The target is a predicted redox protein from Bacillota: MDKTVDARGLLCPEPVLLTKKAIEKEKGGTIRVLVDNNAARENVTRLAKSLGWNITITTREDEYEIVLTK

The starting antibody Fv, numbered sequentially along each of its heavy (HC) and light (LC) chains: VH: QVQLVESGGGVVRPGRSLRLSCAASGFTFSSSYMNWVRQAPGKGLEWVAYISSRRGKKYYRDSVKGRFTISRDDSKNTLYLQMNSLRTEDTAVYYCARSEPLETESGNVTYAMGVWGLGTTVTVSS VL: DIVMTQSPLSLSVTPGEPASISCRSSQSLLDSLGNNFLDWYLQKPGHSPQLLIYLVSNRFSGVPDRFSGSGSGTEYTLKISRVEAEDVGVYYCMQTLHPPYTFGQGTKLEIK

In silico complex, binder last:
């Protein structure tokens, strides 16, 4: 089941908080997280890896799409 | 040299409008998150609003929602605060500030307001 | 809104002696990665605020090592190991966990 977390325009730690909520709700499947700064990309990646998710990142201009799969 | 310079403050009556400007130099403005912080005479600091990079998503403290609009013009490296329906409670020095990306000792990255302007004074009185 | 409460609101210190300022938040500032979103600012008389410490204990560029921060959850402390005349001003803690971001009331530091 796909879920998108749009955290663009948010600074630390809001992207991580929203991503964690989505992970807890979905338990598995595919979660797409949108962020627009490097700190959010790095921190969301750290969170997701620590919770056992696989991560694929697509960069478009200065935005990142972080696809989490489990 | 990184620099922020505010302008546009003044003395106005309640119910009137002012637009503040903040001219930026020495960094890539278009990729920066920008803030307004105010300080009433003899009082503490109060965060007002921020605007995100590029897409211009905006966040406000409740007391100014619907009256104040934060905006940016990346071609002019300028941050704005449009203040409508001014009240005496809005009397303050208004600072612009840049949220800077900062690394911790553990390698995490965060943001904090590392660059501040000199402030511009807004006085709302009858 | 997260309420930030500082104590004391004012202190007067003999040069060379230590100073300690407390900041309490109405809810935990801890995130899922183990960071506590608490920053410290100083406003010297007649100047704009300046960042001192971010994420509890990390000194901003140019800040002397006599400034240190500690704490977690809802309780945080800023310490100055040996106060100097240039340290006078008003110190603010600030939470950046959730908008609206909020400051403490400020603590005015004076020299005896």
């Amino acid at each position: 089941m796909d879920k998108t977390v749009d955290a663009r325009g948010l600074l630390c730690p809001e992207p991580v908080l929203l991503t964690k909520k989505a992970i807890e709700k979905e338990k598995g499947g595919t979660i797409r997280v949108l962020v627009d700064n490097n700190a959010a990309r790095e921190n969301v990646t750290r969170l997701a890896k620590s919770l056992g998710w696989n991560i694929t990142i697509t960069t478009r201009e200065d935005e990142y799409e972080i696809v989490l799969t489990k | 040299q990184v620099q922020l310079v505010e302008s546009g403050g003044g003395v106005v009556r309640p119910g009137r409008s002012l637009r503040l400007s903040c001219a930026a130099s020495g960094f890539t403005f278009s990729s920066s998150y920008m803030n307004w912080v105010r300080q009433a005479p003899g009082k503490g600091l109060e965060w007002v609003a921020y605007i995100s990079s590029r897409r211009g998503k905006k966040y406000y403290r409740d007391s100014v929602k619907g009256r104040f609009t934060i905006s940016r013009d990346d071609s002019k490296n300028t941050l704005y605060l449009q203040m409508n329906s001014l009240r005496t409670e809005d009397t303050a020095v208004y600072y612009c500030a840049r949220s800077e990306p900062l690394e911790t000792e553990s390698g995490n990255v965060t943001y904090a307001m590392g660059v501040w302007g000199l402030g511009t004074t807004v006085t709302v009185s009858s | 809104d997260i309420v930030m409460t500082q104590s004391p609101l004012s202190l007067s210190v003999t040069p060379g002696e230590p100073a300690s300022i407390s900041c309490r938040s109405s809810q935990s500032l801890l995130d899922s990665l183990g960071n506590n979103f608490l920053d410290w600012y100083l406003q010297k008389p007649g100047h704009s605020p300046q960042l001192l410490i971010y994420l509890v204990s990390n000194r901003f560029s140019g800040v002397p090592d006599r400034f240190s921060g500690s704490g977690s959850g809802t309780e945080y402390t800023l310490k100055i190991s040996r106060v100097e005349a240039e340290d006078v001003g008003v110190y603010y803690c600030m939470q950046t966990l959730h908008p609206p971001y909020t400051f403490g009331q400020g603590t005015k530091l004076e020299i005896k």

All structures and outcomes here are computed rather than measured, and real binding may differ.

Problem: LC Tyr101 sits in CDR-L3, its contacts unknown because the starting design has no reliable pose. What happens to binding in the Y101F variant?

Solution: It is predicted to go down. The pose stays uncertain, so contacts cannot explain why. The starting design remains the parent, the best so far, on which each swap is made.

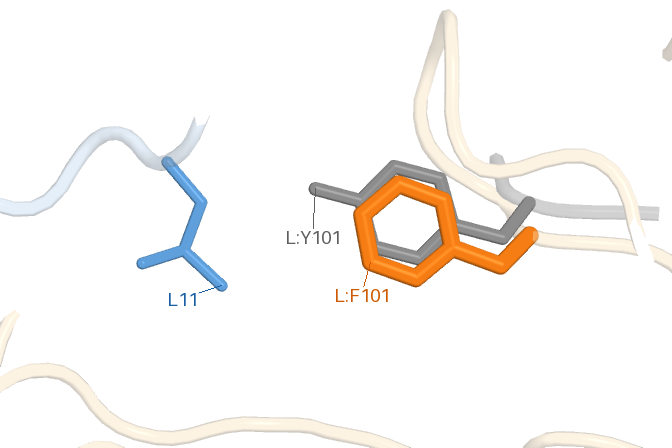
LC Y101F near target Leu11, with the old side chain gray, the new one orange and target residues blue. Here and below, any dashes link polar atoms that lie close in one sampled model; the text counts only contacts that most of the models share.

Problem: LC Phe37, in CDR-L1, also has no known partners. Does F37L do anything to binding at all?

Solution: Yes, it weakens predicted binding. No trustworthy pose emerges to show why, and the parent stays.

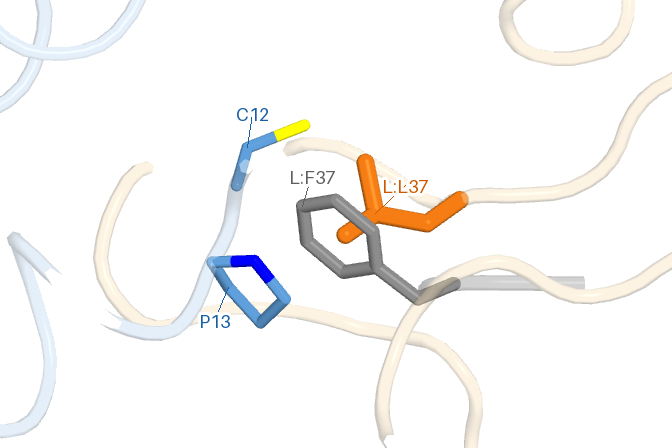
LC F37L near target Cys12 and Pro13.

Problem: LC Leu97 lies in CDR-L3 of the same unplaced parent. Is L97F affinity-enhancing, affinity-reducing or neutral?

Solution: Affinity-enhancing, by prediction, and the swap is kept. A credible pose appears, with Phe97 against target Pro13 and Leu17. The broader ring probably covers this nonpolar helical patch better.

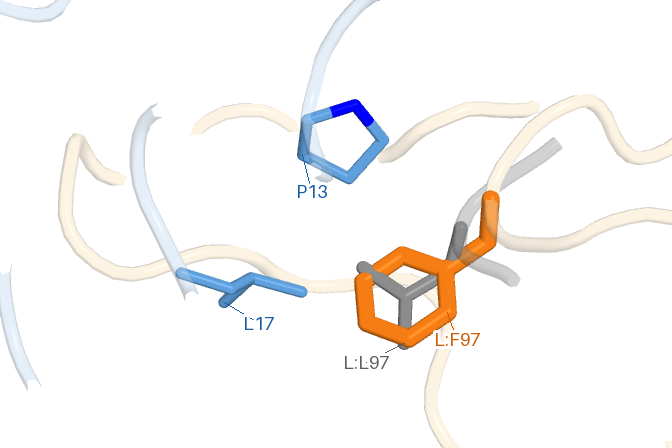
LC L97F with target Pro13 and Leu17.

Problem: HC Tyr33, in CDR-H1, lies against target Gly9, Leu10, Leu11 and Asp36, hydrogen-bonding to Asp36 and the backbone of the first two. Does Y33L cost us anything?

Solution: Yes, predicted binding drops, so Tyr33 stays. The pose turns uncertain again, plausibly because leucine offers these loops neither a ring nor a hydroxyl.

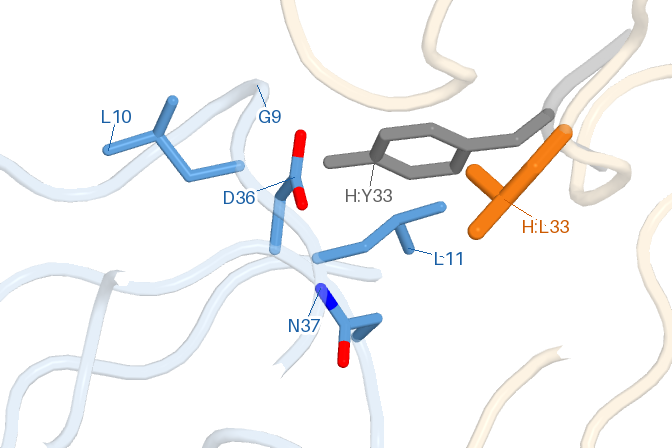
HC Y33L laid onto the parent's pose, with target Gly9, Leu10, Leu11 and Asp36.

Problem: In the current parent, LC Phe37 rests on target Cys12 and Pro13. Would F37Y compromise the binder's hold?

Solution: Unlikely; the modelled hold tightens greatly, and this becomes the parent. Tyr37 touches the same residues, so contacts do not explain the gain. Its hydroxyl may suit a partly polar environment.

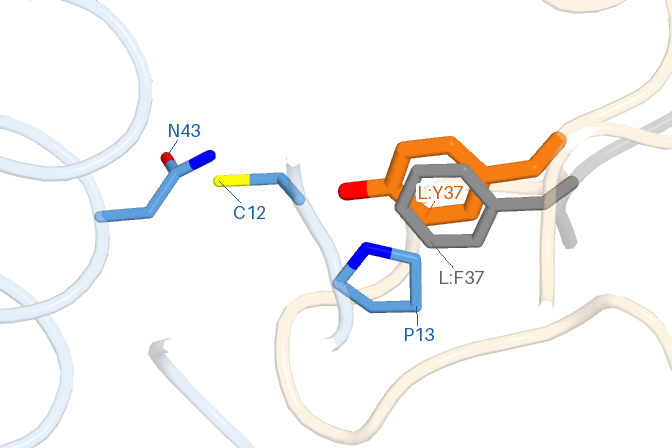
LC F37Y with target Cys12, Pro13 and Asn43.

Problem: HC Tyr111, in CDR-H3, meets target Leu11, Asn37 and Ala39. After Y111F, how well does this binder bind?

Solution: Much less well, the prediction says, and the swap is dropped. Phenylalanine keeps all those partners, leaving the large loss unexplained.

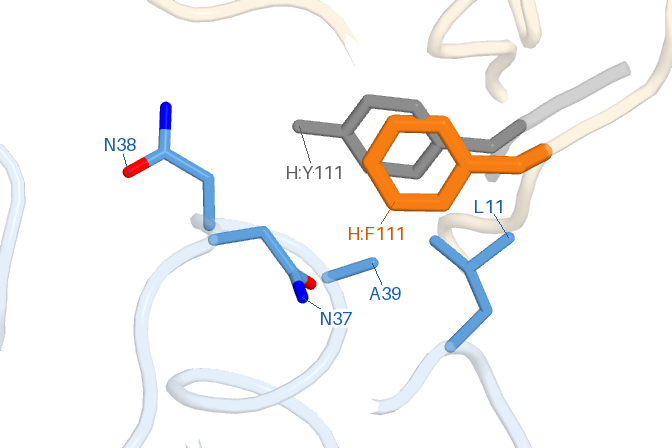
HC Y111F with target Leu11, Asn37, Asn38 and Ala39.

Problem: HC Thr110, in CDR-H3, only grazes target Ala39. What happens to binding with T110I?

Solution: It is expected to fall, so Thr110 stays. Isoleucine makes the same marginal contact, while HC Arg54 loses its packing against target Asp62. Whether that distant change causes the decline is unclear.

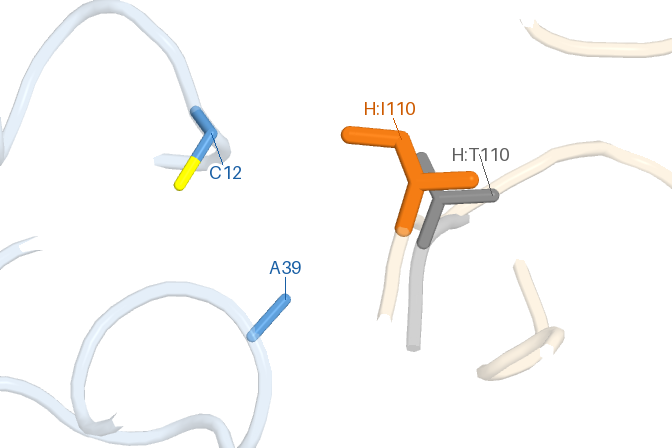
HC T110I near target Cys12 and Ala39.

Problem: HC Pro101, in CDR-H3, has no consistent contact with the target. Does P101E do anything to binding?

Solution: Yes, it strengthens computed binding and is carried forward. Glu101 touches and hydrogen-bonds to target Asn38, and HC Tyr111 gains a hydrogen bond to that residue's backbone. The longer, polar side chain seems to reach a partner that proline cannot.

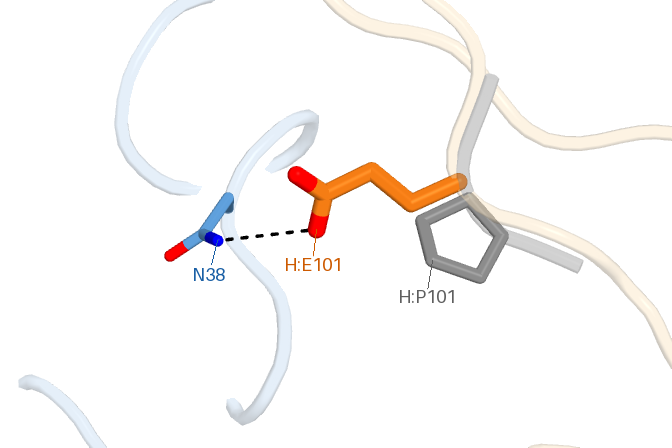
HC P101E with target Asn38.

Problem: HC Tyr111 now bonds to the backbone of target Asn38 while touching Leu11, Asn37 and Ala39. Is Y111V affinity-enhancing, affinity-reducing or neutral?

Solution: About neutral, as modelled, and the parent stays. Val111 keeps only Leu11, and contacts elsewhere with target Asp6, Leu10 and Lys20 are lost. HC Glu101 may compensate, gaining packing against target Asn37 and hydrogen bonds to the backbone of Asn38 and Ala39. The Y111F round lacked Glu101, so the two swaps are not directly comparable.

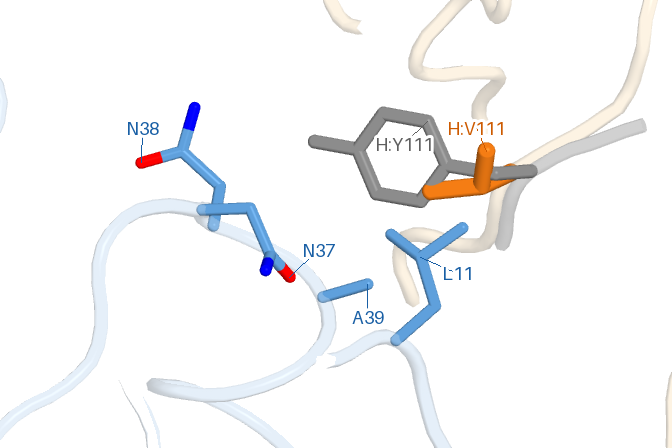
HC Y111V with target Leu11, Asn37, Asn38 and Ala39.

Problem: LC Pro99, in CDR-L3, brushes target Glu14. Does P99H cost us anything?

Solution: No real cost; predicted binding holds, though the swap is not kept. Histidine skims target Leu10 and Glu14, and LC His98 loses its hydrogen bond to Glu14, suggesting that this bond is dispensable.

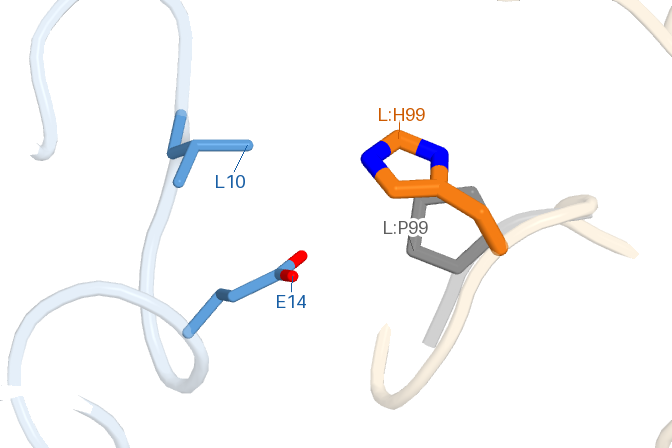
LC P99H near target Leu10 and Glu14.

Problem: HC Glu101 touches and hydrogen-bonds to target Asn38. Would E101S compromise the hold?

Solution: Yes, the predicted hold loosens, so Glu101 stays. Serine finds no lasting contact, and the backbone of HC Val109 loses its hydrogen bond to target Glu42. Polarity without reach appears insufficient.

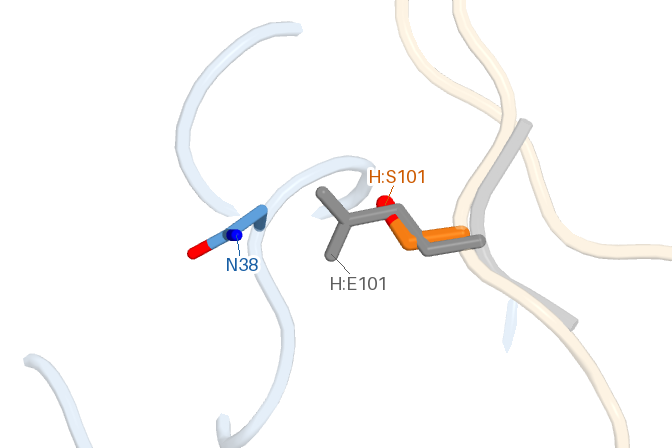
HC E101S with target Asn38.

Problem: HC Ser99, in CDR-H3, makes glancing contact with target Leu11. After S99A, how well does the binder bind?

Solution: About as well as before, by prediction, leaving the parent unchanged. Alanine has no consistent partner, so the serine hydroxyl probably adds little.

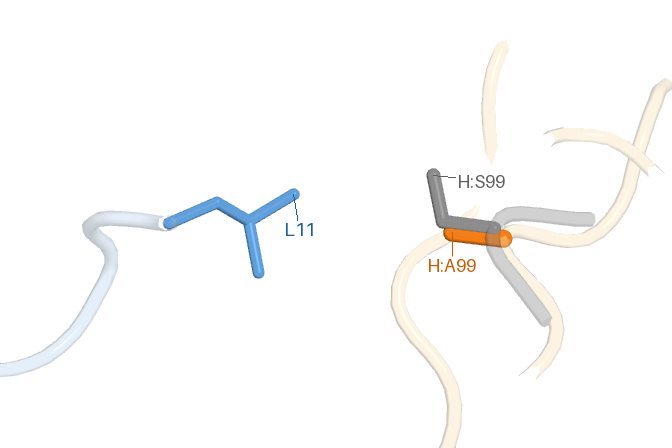
HC S99A near target Leu11.

Problem: HC Lys57, in CDR-H2, forms a salt bridge with target Asp6, hydrogen-bonds to the Arg8 backbone and lies against Arg8 and Gly9. What happens to binding with K57Y?

Solution: It is expected to stay put, and Lys57 remains. Tyrosine keeps the packing without either polar bond, while HC Tyr33, Ser52 and Arg55 lose packing against target Leu10, Gly9 and Arg8, respectively. The contacts do not explain this tolerance.

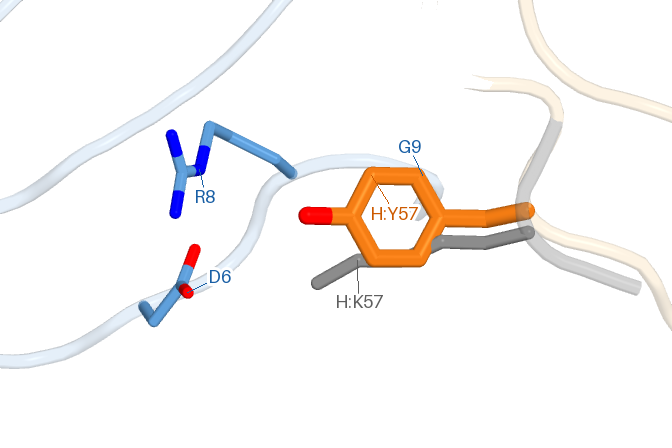
HC K57Y with target Asp6, Arg8 and Gly9.

Problem: LC Tyr37 covers target Cys12 and Pro13. Does Y37L do anything to binding?

Solution: Yes, it sharply weakens predicted binding and is discarded. Leucine keeps only Pro13. HC Tyr111 loses its bond to target Asn38, and the HC Val109 backbone switches from target Glu42 to Asn43. Since leucine also trails phenylalanine here, an aromatic ring probably helps seat the interface.

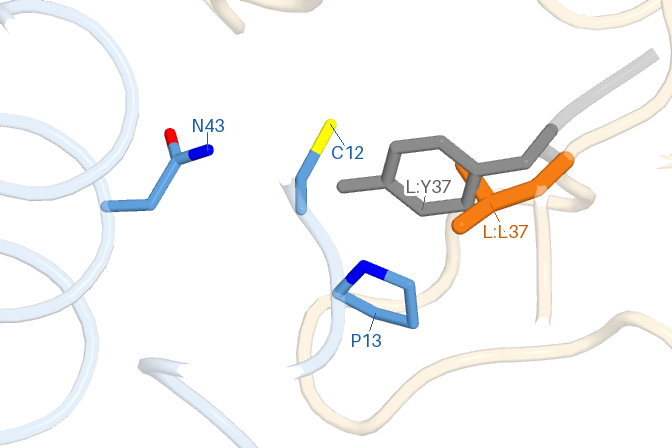
LC Y37L with target Cys12, Pro13 and Asn43.

Problem: LC Ser32, in CDR-L1, leans on target Lys20. Is S32D affinity-enhancing, affinity-reducing or neutral?

Solution: Roughly neutral in the prediction, so the parent stays. Aspartate keeps the contact and adds a salt bridge to Lys20, whose benefit may be offset by stripping water from both charges.

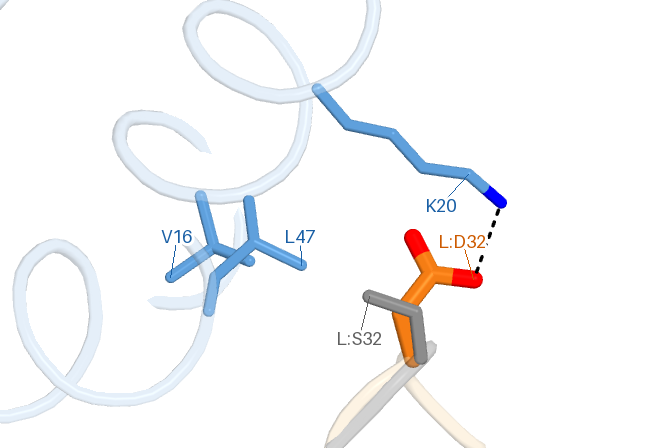
LC S32D with target Val16, Lys20 and Leu47.

The best design overall carries LC F37Y/L97F and HC P101E, has a confidently modelled interface and is predicted to bind far better than the start: VH: QVQLVESGGGVVRPGRSLRLSCAASGFTFSSSYMNWVRQAPGKGLEWVAYISSRRGKKYYRDSVKGRFTISRDDSKNTLYLQMNSLRTEDTAVYYCARSEELETESGNVTYAMGVWGLGTTVTVSS VL: DIVMTQSPLSLSVTPGEPASISCRSSQSLLDSLGNNYLDWYLQKPGHSPQLLIYLVSNRFSGVPDRFSGSGSGTEYTLKISRVEAEDVGVYYCMQTFHPPYTFGQGTKLEIK

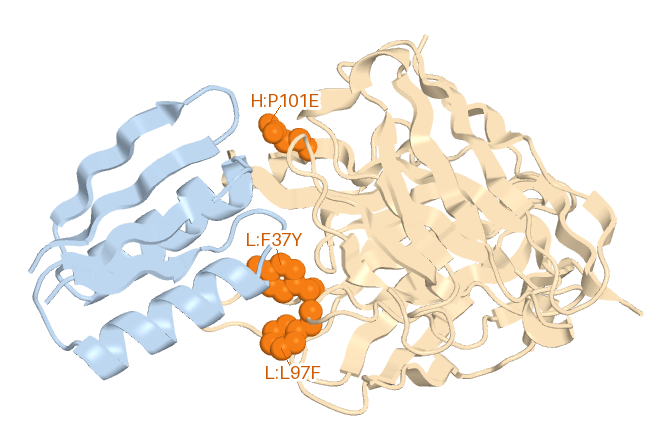
The final complex, with the target pale blue, the binder pale orange and side chains that differ from the start as orange spheres.

Against this target, the predictions favor aromatic side chains along the stretch from target Gly9 to Pro13: tyrosine at HC 33 to hydrogen-bond with the loop, and tyrosine at LC 37 with phenylalanine at LC 97 around Pro13. At target Asn38, they favor a long polar side chain, glutamate at HC 101 over serine or proline. HC 111 does well with tyrosine, although valine is tolerated alongside Glu101.

They disfavor leucine at HC 33 or LC 37, isoleucine at HC 110 and, in the parents tested, phenylalanine at HC 111 or LC 101. HC 57, HC 99, LC 32 and LC 99 tolerate the swaps tried, and neither losing the salt bridge to target Asp6 nor adding one to Lys20 appreciably shifts predicted binding.